User: The target is the cellobiose-specific IIA component of a Bacillota PTS system: MDINNFNEDDYSEMLMGMIVNGGEARDNALKAIQAAKKGNFEEADELLKNCDETLLEAHQIQTAMIQSEINGEYIPMMSMMVHAQDILMDAMAIKDMAVEFVELYKRL

The starting design is an 86-residue minibinder: MSPKFRKYMKIARRLEKQTDKAVSTLRTGEGSKQSNLYILVDLKITLEFLYQLHVKLIGPGNNPELNRLIKRLIKRAEDSYNYYKQ

Co-folded model of the target and the binder:
């Protein structure tokens, strides 16, 4: 009975939010690399800023889920949760690399 | 229009942009072919998940515009994957 605080619909919406924001962040980071490759450094910087904002939103969702688990709520490990985590972690890695590529192109 | 409809329609449009980008990247060859094929598979799965949320929480008869958009995007991701994987 104590496990009944779990709201499956809220959980699904949180996962969807992580996935959408993570994918958008990945796309912005990749676009930033392409913009820098073409010499469009102001565009690249703006895309990286947008990427950071989107990653922050995805991280906030992840943090909320972790806090719920710390507070004793059951958070199930589902394939879709693993998928959302993969997208978020990939986006973070791609963003870190995109920052370096943008800097490299600025020096070329 | 319900708040959930507005939220899910916005999500669908953001996923549309991601789908369009993956397809465009495959068409132009500007990025990694294999990575963008994986992105299309991921987008199809994500759109199917959104469809299930839409059916469960809104109902497809209550918002046929969203229903049609999601189905169209799933087909686009699927068709594009099959076309470019060759």

Where do they meet?

Reply: On a helical surface of the target. The binder's first helix runs along target E13, M16, V20, E24 and D27, while its second covers S12, M16, I19, M80 and H83. All structures and outcomes here are computed, so experiments might show otherwise.

User: Take F to Y at position 49, K to I at position 56 and L to G at position 57 of the binder. Does this mutant retain less affinity than the start?

Reply: Yes, it is predicted to retain less. Originally, F49 rests on target S12, M16 and M80, K56 pairs with target E8 and D9, and L57 touches D9. The mutant cannot be placed reliably. Lost charge pairing and a helix-loosening glycine are both plausible causes.

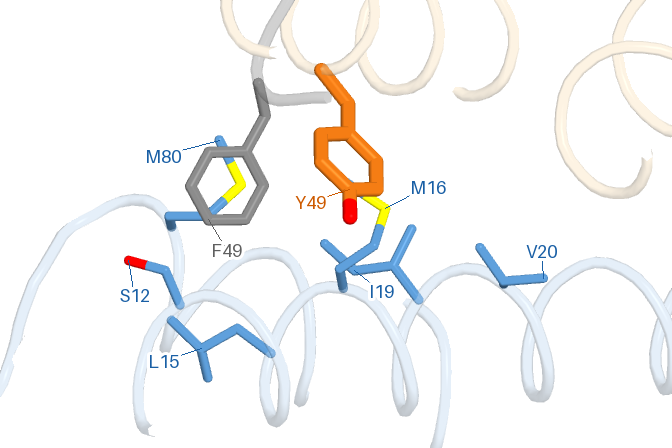
F to Y at position 49, overlaid on the earlier pose, with the old side chain gray, the new one orange, and target residues including S12, M16 and M80 blue. Throughout, dashed lines are the polar contacts of just the one model drawn; a bond that most other predictions lack is treated as absent in the text.

User: With I to L at position 11 and R to Q at position 14, does the binder hold on as well as before?

Reply: No, its predicted hold is weaker, so the start remains the running best. There, I11 touches target M16, while R14 lies against V20, hydrogen-bonds to N21 and pairs with E24. Glutamine cannot keep that salt bridge, which may matter, but the mutant's pose is uncertain.

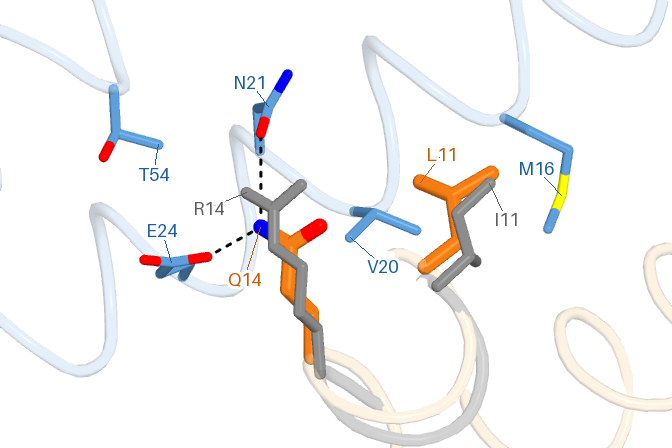
I to L at position 11 and R to Q at position 14, with target M16, V20, N21 and E24.

User: Does I to W at position 11 undermine what the running best does well?

Reply: No, it builds on it with a large predicted gain and becomes the running best. Isoleucine meets only target M16, whereas tryptophan spreads across E13, M16, G17 and V20. Glycine's lack of a side chain probably leaves room for the ring. The gain comes despite lost salt bridges from binder E30 to target K38 and binder K56 to target E8.

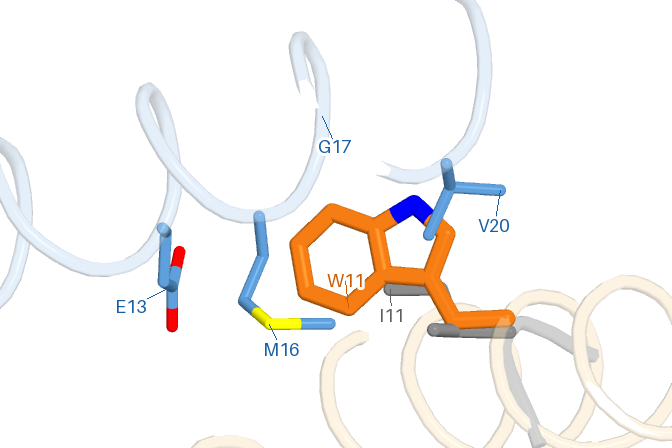
I to W at position 11, with target E13, M16, G17 and V20.

User: Do F to W at position 49 and L to Q at position 53 leave less affinity?

Reply: Yes, predicted affinity falls. W49 adds target L15 to phenylalanine's contacts, Q53 adds a hydrogen bond to its neighbor, target S12, and binder K56 switches from target D9 to E8. These contacts do not explain the loss.

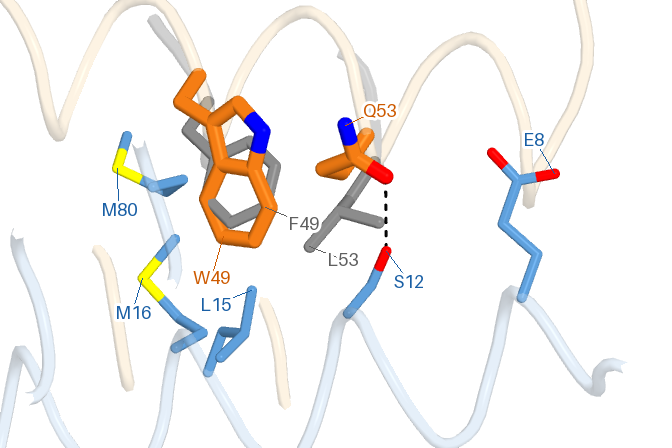
F to W at position 49 and L to Q at position 53, with target S12, L15, M16 and M80.

User: Does the hold survive L to F at position 15, E to D at position 30 and L to F at position 53?

Reply: No, it is predicted to be far weaker. F15 extends from target V20 to M16 and I19, loop residue 30 still only grazes target Q34, and residue 53 stays on S12. The rings may crowd an already fitted surface, though no single replacement can be blamed.

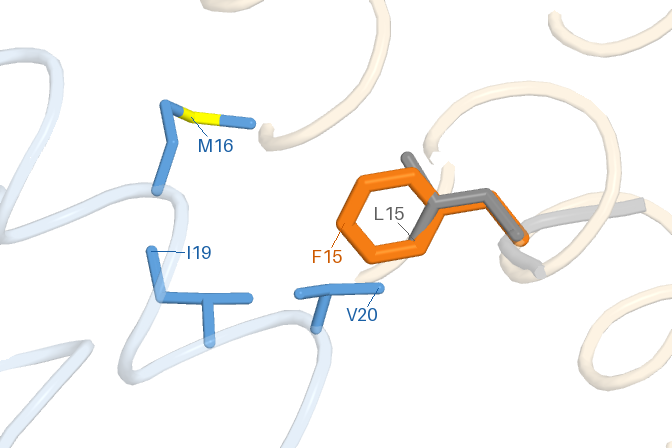
L to F at position 15, with target M16, I19 and V20.

User: Do K to S at position 21 and T to S at position 46 undermine the running best?

Reply: No, they greatly improve predicted binding, and both carry forward. K21 lies against target D27 and K31, whereas S21 hydrogen-bonds to them. Residue 46 trades packing against target M16 and I19 for a hydrogen bond to H83. Elsewhere, binder D42 gains a salt bridge to target R26, and binder I45 reaches M80. Smaller side chains may let the helices settle closer.

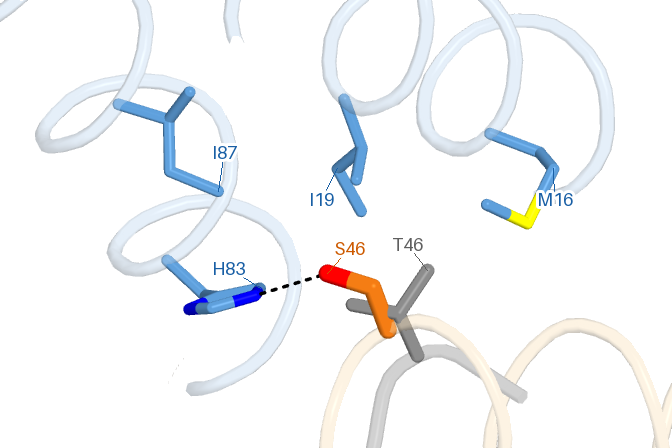
T to S at position 46, with target M16, I19, H83 and I87.

User: Does the mutant with K to L at position 17 retain less affinity?

Reply: No, it is predicted to retain about the same, and is not kept. In the first helix, K17 only brushes target D27 and K31, and leucine only brushes D27.

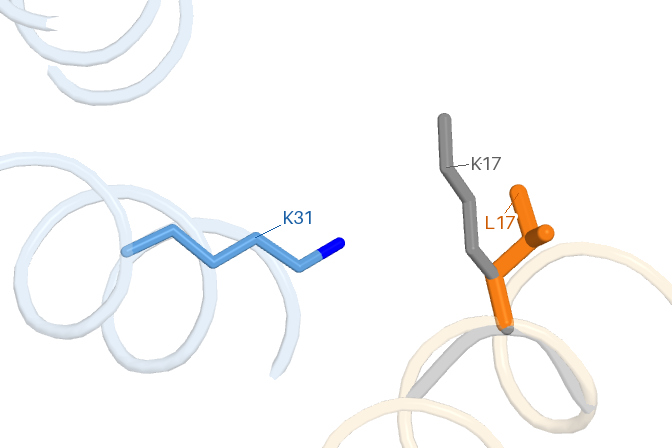
K to L at position 17, with target K31.

User: And with K to A at position 17, does it hold on as well?

Reply: Yes, about as well in the prediction, leaving the running best unchanged. Alanine also keeps just a faint touch on target D27, suggesting that this side chain contributes little.

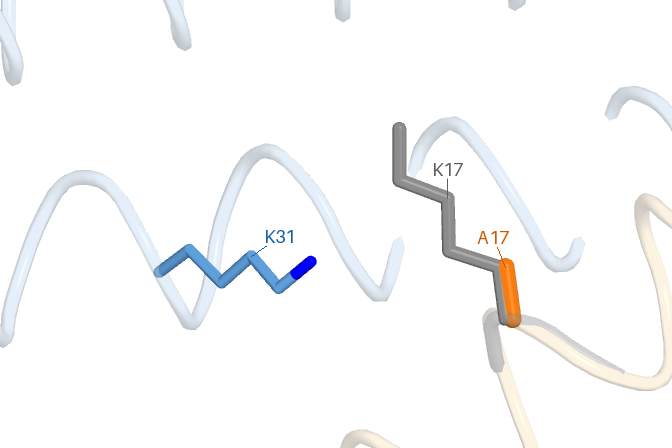
K to A at position 17, with target K31.

User: Do W to T at position 11, K to I at position 17 and Q to K at position 18 undermine binding?

Reply: Yes, severely in the prediction, and no dependable pose emerges. Threonine is probably too short to cover W11's patch on the target. The mutant also gives up Q18, which hydrogen-bonds to the backbone of target V20 and lies against G23 and E24. Given position 17's tolerance, the other replacements are likelier causes.

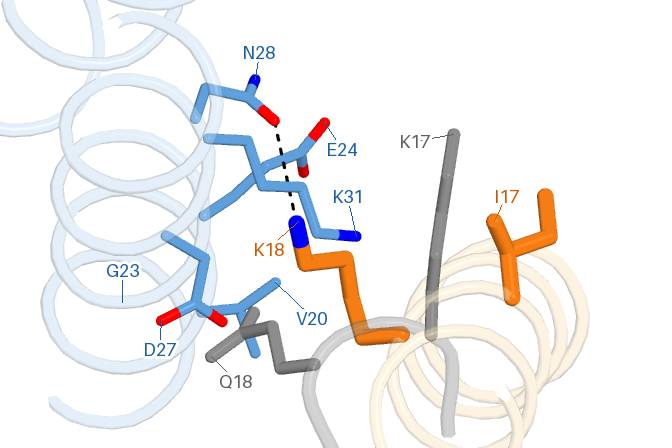
K to I at position 17 and Q to K at position 18, with target V20, G23, E24 and D27.

User: Is less affinity left after S to H at position 21, F to V at position 49 and K to H at position 56?

Reply: Yes, far less is predicted. F49 spans target S12, L15, M16, I19 and M80, but valine reaches only the methionines. H56 turns a salt bridge with target D9 into a hydrogen bond. H21 keeps a hydrogen bond to target D27, swaps the one to K31 for Q34, and adds packing around L30. Thinner hydrophobic cover at 49 or renewed bulk at 21 could be responsible.

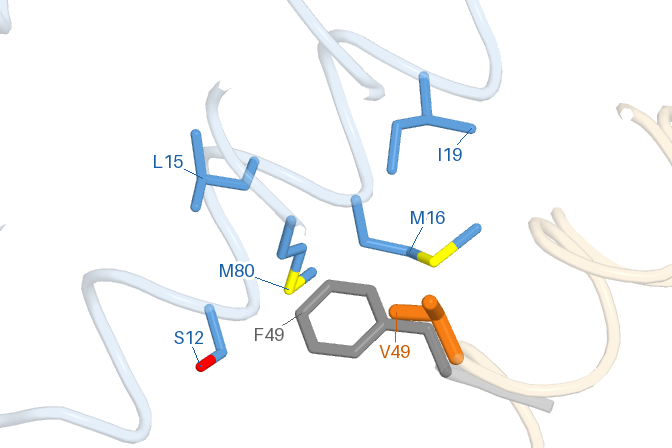
F to V at position 49, with target S12, L15, M16, I19 and M80.

User: With K to A at position 17, S to L at position 35 and Y to K at position 38, does the binder still hold on as well?

Reply: Yes, and it is predicted to hold better, so this becomes the running best. Neither S35 nor Y38 has a steady partner. Now L35 rests on target L30 and I94, and binder K38 forms a salt bridge with target D90, despite sitting near the positive R26. This extension of the second helix's footprint probably explains the gain, since A17 alone changes little.

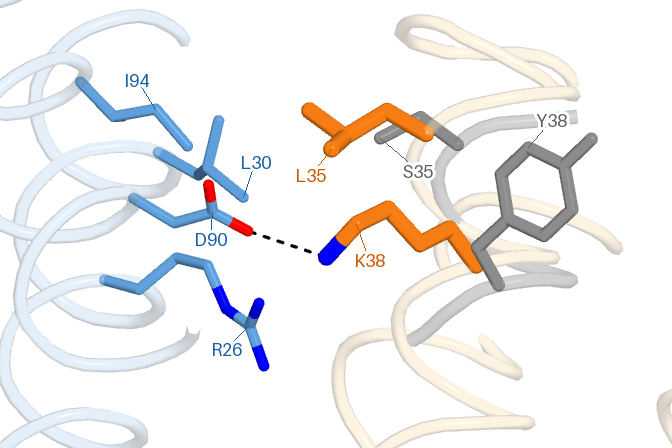
S to L at position 35 and Y to K at position 38, with target R26, L30, D90 and I94.

User: Do I to L at position 39, I to L at position 45 and F to Y at position 49 undermine that?

Reply: No, predicted binding keeps pace, though the mutant is not adopted. Residue 39 stays on target R26, and residue 45 keeps H83 but loses M80. Y49 leaves the patch around target M16, lying against M80 and H83 and hydrogen-bonding to S79 and the M80 backbone. New polar contacts may offset lost packing.

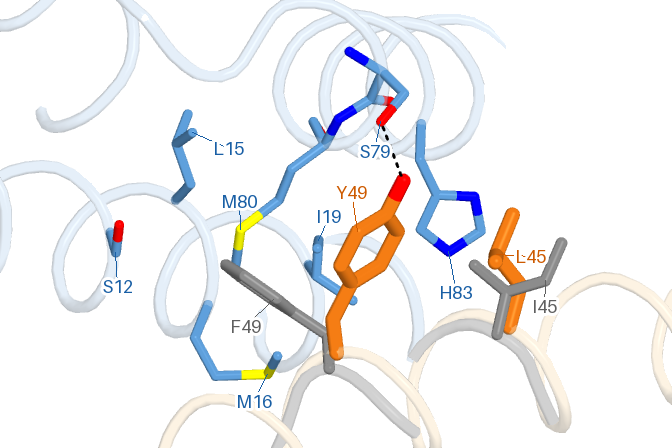
I to L at position 45 and F to Y at position 49, with target M16, S79, M80 and H83.

User: Does L to P at position 15 leave less affinity?

Reply: Yes, far less by prediction. L15 sits against target V20, while the mutant has no trustworthy pose. Proline lacks the backbone hydrogen that a helix needs, so it probably distorts the stretch carrying binder W11, R14 and Q18.

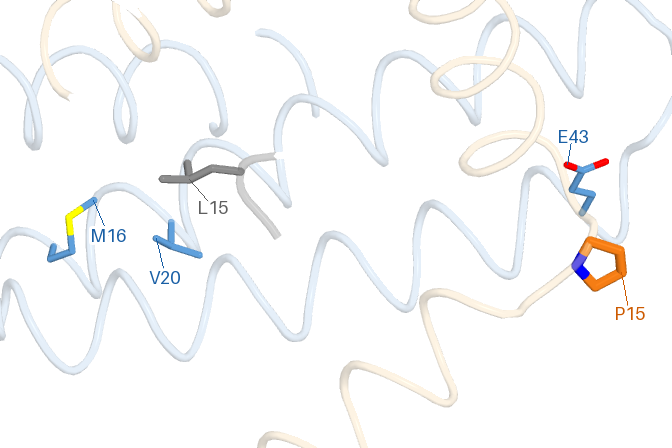
L to P at position 15, overlaid on the earlier pose, with target M16 and V20.

User: With Q to Y at position 18, is the hold as good as before?

Reply: No, the modelled hold is weaker. Tyrosine lies against target G23 and D27 and hydrogen-bonds to R26, but gives up glutamine's contact with E24 and its hydrogen bond to the V20 backbone. That backbone bond may be hard to replace.

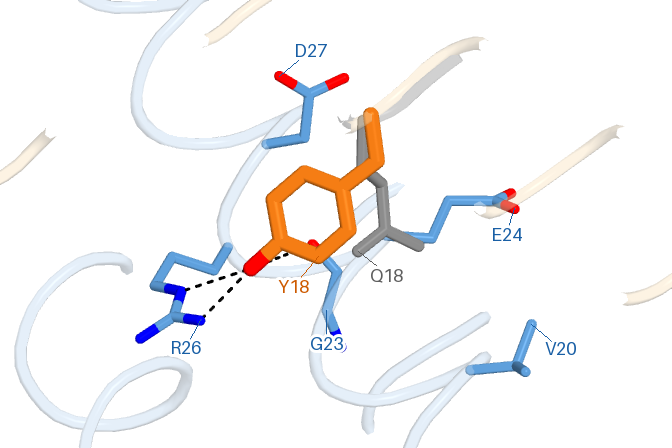
Q to Y at position 18, with target V20, G23, E24, R26 and D27.

User: Do W to Y at position 11, D to L at position 42 and S to F at position 46 undermine the running best?

Reply: Yes, the predicted loss is large. Y11 keeps target M16, G17 and V20, losing E13. L42 forfeits aspartate's salt bridge to target R26 and scarcely reaches H83. F46 replaces serine's hydrogen bond to H83 with packing against target I19, M80, H83 and I87. Binder K38 also loses target D90, so disruption along the second helix seems the likelier cause.

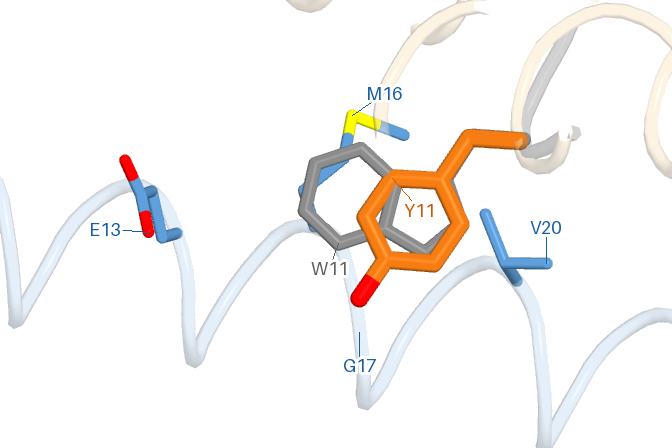
W to Y at position 11, with target E13, M16, G17 and V20.

User: Does the mutant with W to M at position 11 retain less affinity?

Reply: No, predicted affinity is about the same, and W11 stays. Methionine loses target E13 and G17 but still spans M16 and V20. Since the original isoleucine meets only M16, reaching V20 may matter more than having a ring.

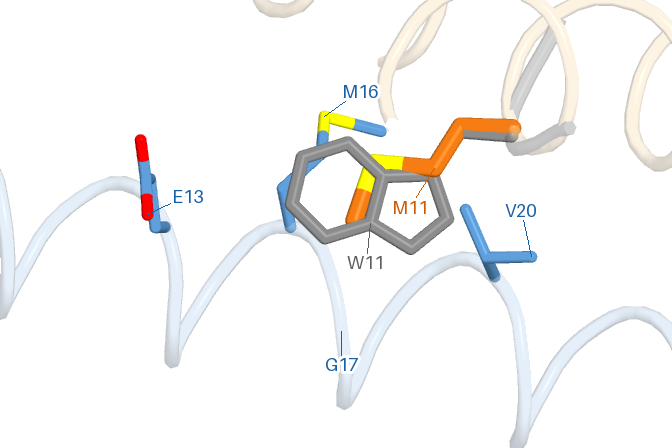
W to M at position 11, with target E13, M16, G17 and V20.

User: Which design is best overall?

Reply: The one carrying W11, A17, S21, L35, K38 and S46, predicted to bind far better than the start, with a confidently modelled interface: MSPKFRKYMKWARRLEAQTDSAVSTLRTGEGSKQLNLKILVDLKISLEFLYQLHVKLIGPGNNPELNRLIKRLIKRAEDSYNYYKQ

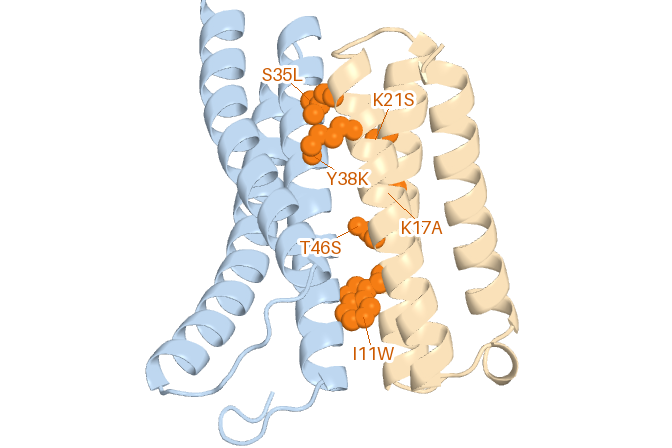
The whole final complex, with the target pale blue, the binder pale orange and side chains that differ from the start as orange spheres.

User: What does this target want from a binder?

Reply: On the binder's first helix, the predictions favor tryptophan or methionine at 11 to span target M16 and V20, and glutamine at 18 to reach the target backbone. Position 17 is tolerant.

The other preferences rest on combined replacements, so are less certain individually. They favor small polar serines at 21 and 46, an aromatic F or Y at 49 beside target M80, and leucine at 35 against target L30 and I94. They also favor complementary charges, with binder R14, K38, D42 and K56 facing target E24, D90, R26 and D9, respectively.

The predictions argue against proline at 15 and tyrosine at 18 and, more tentatively, against short side chains at 11 or 49, tryptophan at 49, and added bulk at 15, 21 or 46, even where that bulk touches more of the target.